# Mutating a minibinder against a DUF7668 domain-containing protein

The surface covered by this 67-residue minibinder was a set of strands with exposed hydrophobic side chains, bordered by acidic loops and the target's C-terminus. The target was a DUF7668 domain-containing protein from Gammaproteobacteria.

Target sequence: MLVIKDEENELPIPQVWRDVFCQIAKVLSKKDYLVNSTIPNVPSLSLDDSKYIEDNIESYGEELTELPAETWDSSIYLWMGSHWDVIIDLWTLGEGRSDLVLSAKVYETNNEYKFKIEMVYVP

Starting binder: DRYEEIFERQRRNAELLGNNEEYANFAEEQYRKYLAGEISDDEFQTRLFHFHFRFFLERGIPPGYFR

Binder helix 3 lay across target I76, L78, I87 and V101, reaching target R97 at one end and E10 and M80 at the other. Binder helix 1 met target D99 and the terminal V122 and P123. All structures and effects here came from computation, with nothing measured by experiment. Each variant was made from the best design so far, called the baseline, and mutations always refer to the binder.

## Helix 3 and its neighbours

T46D was predicted to weaken binding greatly. The threonine had rested against target S74 and hydrogen-bonded to target R97, whereas the aspartate variant could not be placed with confidence. Burying a carboxylate there may have been costly despite the nearby arginine. The starting design remained the baseline.

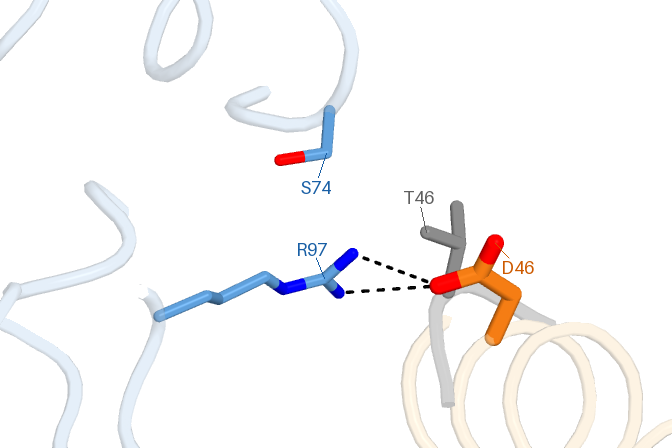
T46D beside target S74 and R97, with the old side chain in gray, the new one in orange and target residues in blue. In every panel, a dashed line is a polar contact in that particular model; a bond that most other predictions lack is treated as absent in the text.

With D42E and F53W together, the modelled interface improved greatly, making this the new baseline. In helix 3, W53 kept the phenylalanine's contacts with target I76, Y77, L78, D85 and I87, lost E10 and added V86. Binder E42 lay against target R97 without the aspartate's salt bridge or backbone hydrogen bond. The pose shifted, and binder R2 and R9 lost their links to target D99 and the C-terminus. The larger indole plausibly covered the strands better, although neither mutation was tested alone.

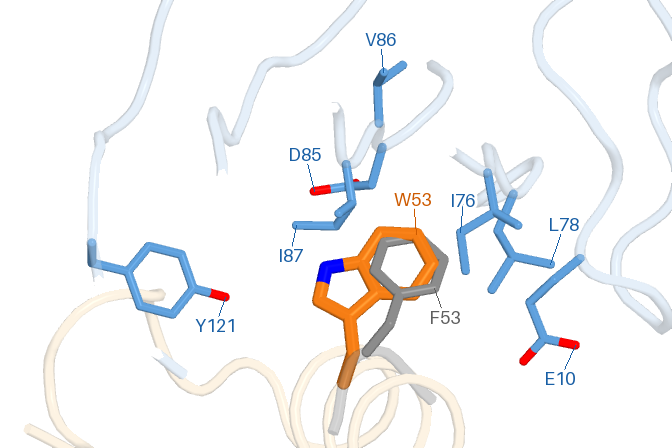
F53W among target E10, I76, L78, D85, V86, I87 and Y121.

N13Y plus F49H raised predicted affinity by a large margin, and both were carried forward. In helix 1, N13 had made no steady contact, while Y13 hydrogen-bonded to the backbone of target V122 and leaned on P123. In helix 3, H49 retained the phenylalanine's contacts with target V101 and P123, exchanged I87 for D99, and hydrogen-bonded to D89. Binder R2 and R9 also regained their lost contacts. A polar ring may suit this acidic edge, and aromatic rings often sit well against proline, but the credit could not be divided from this result.

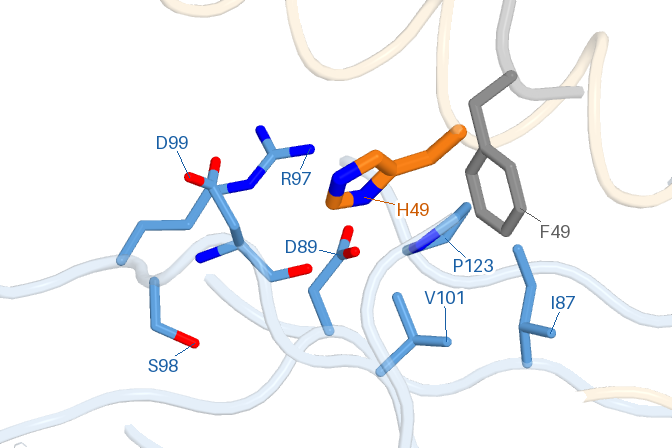
F49H with surrounding target residues, including D89, D99, V101 and P123.

## Around the target's R97 to D99 loop

The R2L and E42A variant scored far below the baseline and was dropped. Binder R2, at the start of helix 1, had formed a salt bridge with target D99, while E42 had only grazed target R97. No reliable pose emerged for the variant. Loss of the charge pair seemed the likelier cause, since leucine cannot replace it.

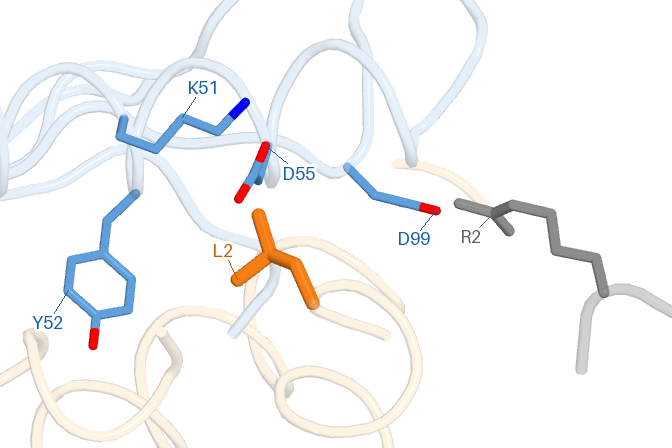
R2L near target K51, Y52, D55 and D99, with the variant laid onto the earlier design's pose.

T46I with L57V was expected to be a much weaker binder and was not kept. Binder I46 touched target S74 and R97 but lacked the threonine's hydrogen bond to R97. Further along helix 3, V57 still reached target M80 and D85, as the leucine had. Binder E42 gained a salt bridge to target R97, but binder R2 and R9 lost their contacts. Together with T46D, this suggested a preference for a small, neutral hydroxyl side chain at position 46, though the shorter valine may also have mattered.

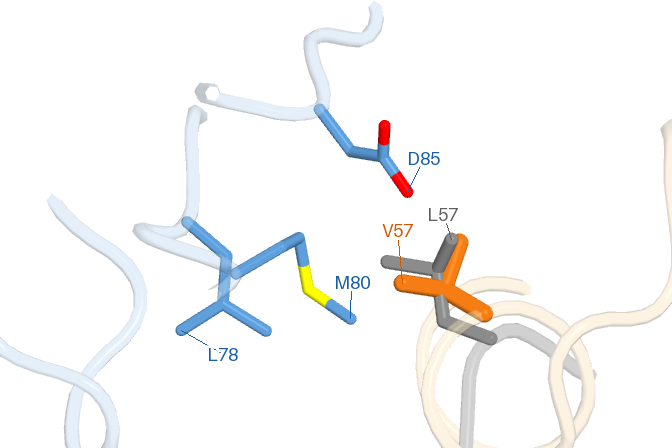
L57V next to target L78, M80 and D85.

Predicted affinity fell with R9H and E42L, so the baseline stood. Binder R9 had lain along target V122 and hydrogen-bonded to the P123 backbone, whereas H9 found no steady partner. Binder L42 made fuller contact with target R97 than the glutamate had. The pose shifted, with binder R2 leaving target D99 for D49, and binder Q10 and Y13 losing their hydrogen bonds to the C-terminus. Histidine may have been too short to hold helix 1 in place.

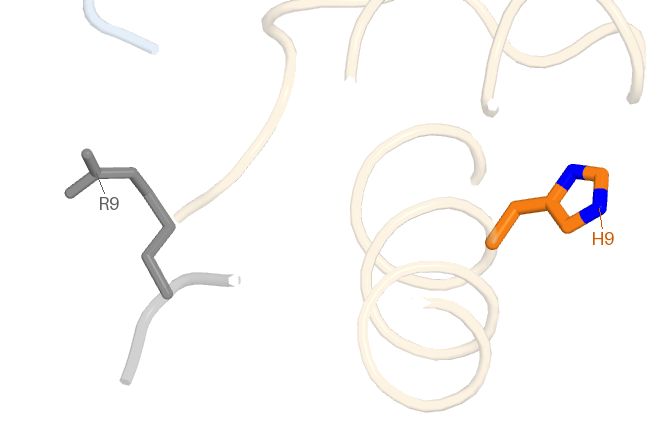
R9H with the old binder laid onto the new pose and no target residue close enough to draw.

Q45I was predicted to strengthen binding and joined the baseline. This helix 3 glutamine had hydrogen-bonded to target R97, D99 and the S98 backbone, while isoleucine kept only the packing against R97. Helix 1 gained contacts, however: binder R2 bonded to the target R97 backbone, and binder I6 and R9 met target D99, the latter through a salt bridge. Removing the glutamine may have freed the loop to engage helix 1. Hydrogen bonds at an interface also replace bonds to water, so giving them up need not be costly.

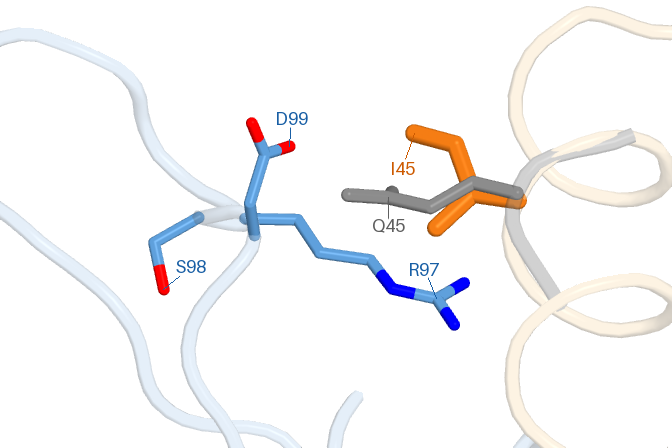
Q45I alongside target R97, S98 and D99.

E42T left predicted affinity about the same and was not adopted. The backbone hydrogen bond between binder E42 and target R97 gave way to a marginal contact, and binder I45 also lost touch with R97. Neither interaction appeared to contribute much.

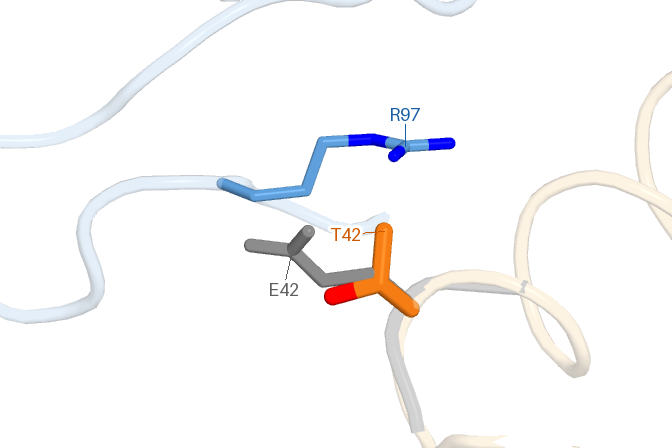
E42T beside target R97.

## The patch around target E8 and E10

With R54Q, the modelled interface deteriorated sharply, and the arginine stayed. From helix 3, R54 had formed a salt bridge with target E10, hydrogen-bonded to the E8 backbone and rested against E10 and L78. The glutamine instead bonded to target S59 in a different pose, suggesting that the arginine had helped set the binder's orientation.

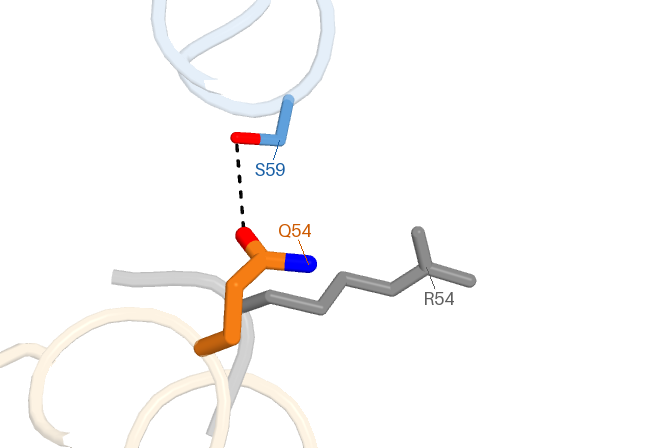
R54Q and target S59, with the old binder laid onto the new pose.

R2T combined with R54Y scored far below the baseline and was discarded. The mutations removed the arginines that had paired with target D99 and E10, and the resulting pose was too uncertain to assign new contacts. Either loss could have been responsible.

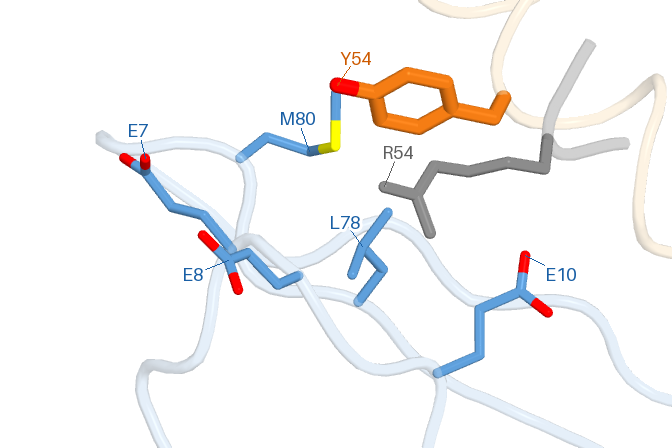
R54Y near target E7, E8, E10, L78 and M80.

R54M alone was predicted to weaken binding greatly, leaving the baseline unchanged. Again there was no trustworthy pose. Methionine resembles the aliphatic stem of arginine but cannot reproduce its polar bonds to target E8 and E10. Since neither a neutral polar replacement nor a hydrophobic one sufficed, the charged guanidinium group was probably what this patch needed.

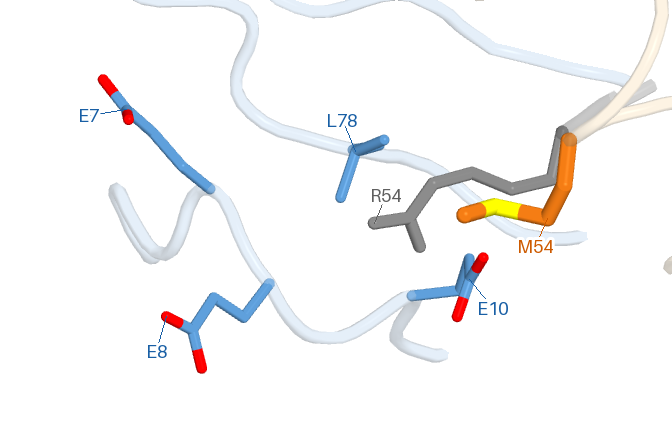
R54M near target E7, E8, E10 and L78, with the variant laid onto the earlier design's pose.

## Around the target's C-terminus

Q10H with H49N scored about level with the baseline, which was retained. In helix 1, Q10 had hydrogen-bonded to the target P123 backbone, whereas H10 only brushed that residue. Binder N49 kept contact with target P123 but lost the histidine's contacts with D89, D99 and V101. The salt bridge from binder R9 to target D99 also disappeared. The contacts did not explain why these losses cost so little.

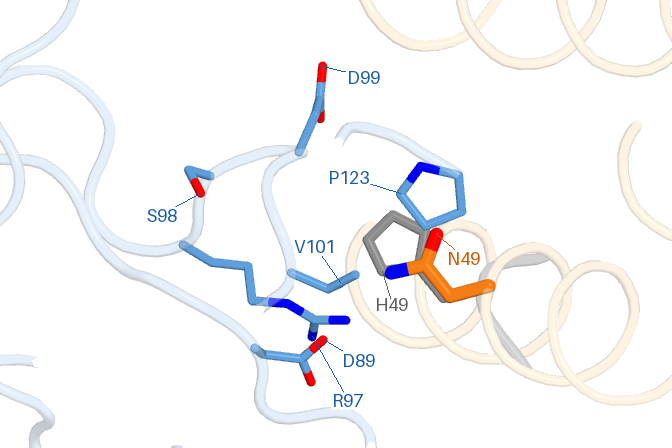
H49N amid target D89, R97, S98, D99, V101 and P123.

Predicted affinity fell steeply with R2L and R9E, and neither was kept. Both arginines had paired with target D99, and binder R9 had also held the target's C-terminus. In a shifted pose, L2 lay against target Y52 and E9 had no steady contact, while binder I6, Q10 and Y13 lost interactions too. Replacing two positive side chains with a neutral and a negative one probably disfavored this acidic region.

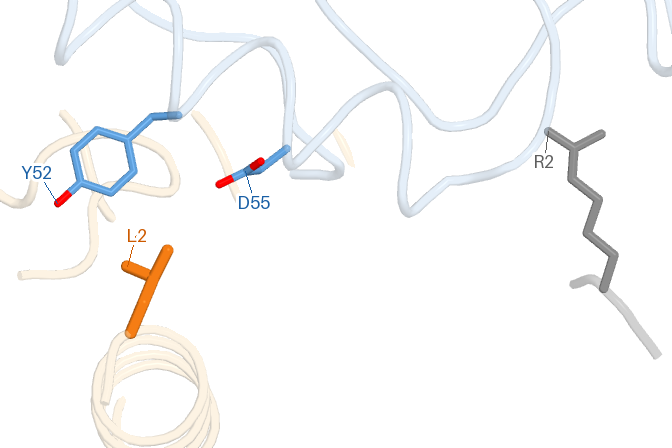
R2L near target Y52 and D55, with the old binder laid onto the new pose.

I6M plus R9M was expected to give a much weaker binder and was set aside. Binder I6 had touched target D99, and R9 had reached target D99, V122 and P123, but neither methionine made a lasting contact. The pose shifted, and binder R2 and Q10 lost their polar bonds. Every variant replacing R9 had thus moved and scored lower, which implicated that arginine, although each carried a second mutation.

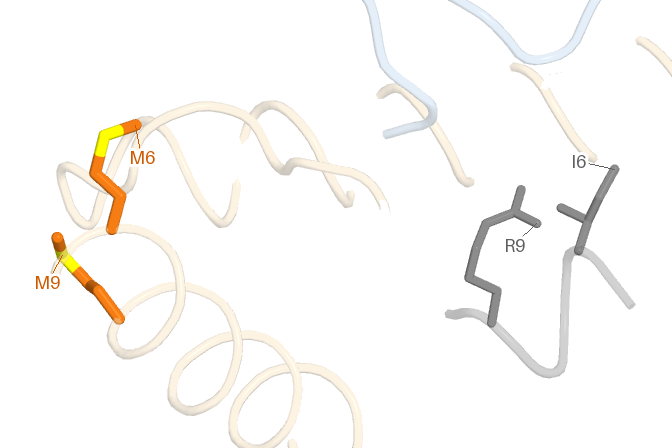
R9M and I6M with the old binder laid onto the new pose and no target residue near enough to show.

I6Y with H49V left predicted binding essentially unchanged and was not carried forward. Binder Y6 kept the contact with target D99, added V122 and P123, and hydrogen-bonded to the P123 backbone. Of the histidine's target partners, V49 retained only P123. Binder R9 moved its hydrogen bond from target P123 to V122 and lost its salt bridge. Gains may have offset losses, or both positions may simply have been tolerant.

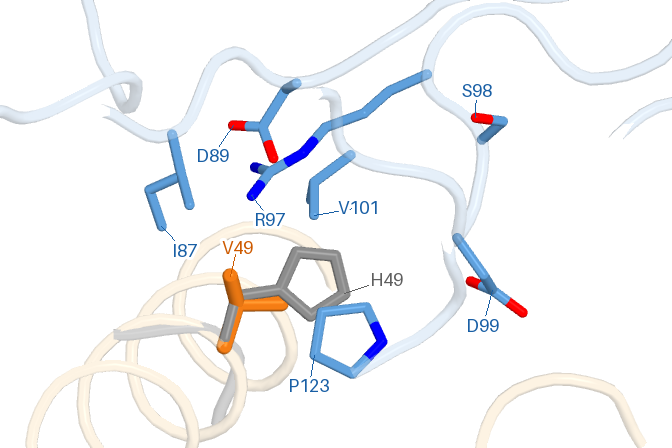
H49V with nearby target residues, including I87, D89, D99, V101 and P123.

The modelled interface deteriorated with Y13G, so the tyrosine stayed. Glycine lost both the hydrogen bond to the target V122 backbone and the contact with P123. This pointed to a real contribution from the side chain, although glycine could also have destabilized helix 1.

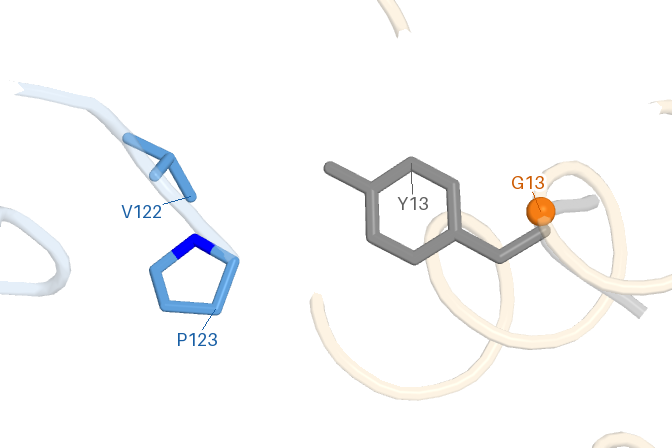
Y13G opposite target V122 and P123.

Y13F with E42A scored about the same as the baseline and did not replace it. Binder F13 still rested on target P123 without the tyrosine's hydrogen bond, and A42 made only slight contact with target R97 in place of the backbone bond. Set beside Y13G, this suggested that the ring mattered more than its hydroxyl. The tolerance of E42A also pointed toward R2L as the cause of the earlier drop with that pair, albeit on a different baseline.

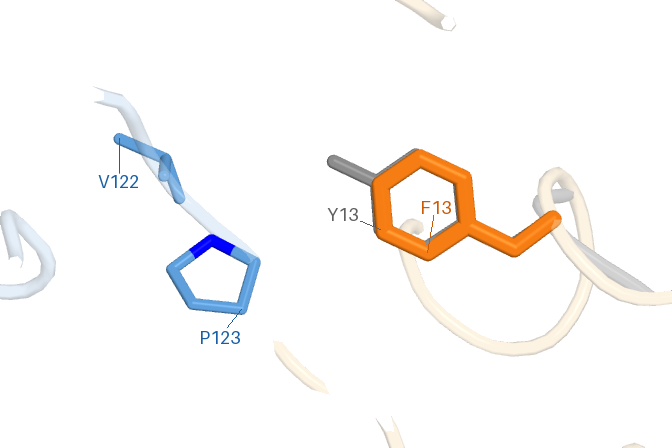
Y13F opposite target V122 and P123.

## The whole interface

The best design carried N13Y, D42E, Q45I, F49H and F53W. It scored far above the starting binder, and its interface was predicted with confidence.

Best design: DRYEEIFERQRRYAELLGNNEEYANFAEEQYRKYLAGEISDEEFITRLHHFHWRFFLERGIPPGYFR

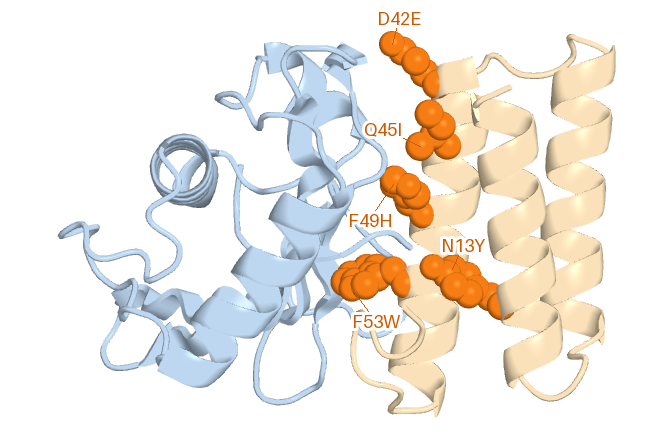
The whole final complex, with the target in pale blue, the binder in pale orange and side chains that differ from the start as orange spheres.

The predictions favored a binder with a hydrophobic center and arginines facing the acidic rim. On helix 3, that meant a large aromatic at 53 over the strands, arginine at 54 for target E8 and E10, and threonine at 46 for target R97. Isoleucine was preferred to glutamine at 45, and leucine remained at 57. On helix 1, they favored arginines at 2 and 9 toward target D99 and the C-terminus, plus an aromatic ring at 13 against target P123. The evidence for binder positions 2, 9, 53 and 57 came only from paired mutations.

Binder position 42 accepted several side chains, and 6, 10 and 49 showed some latitude in combination. The changes to avoid, according to the predictions, were replacing any of those three arginines, removing the ring at 13, and putting aspartate or possibly a bulkier hydrophobic residue at 46.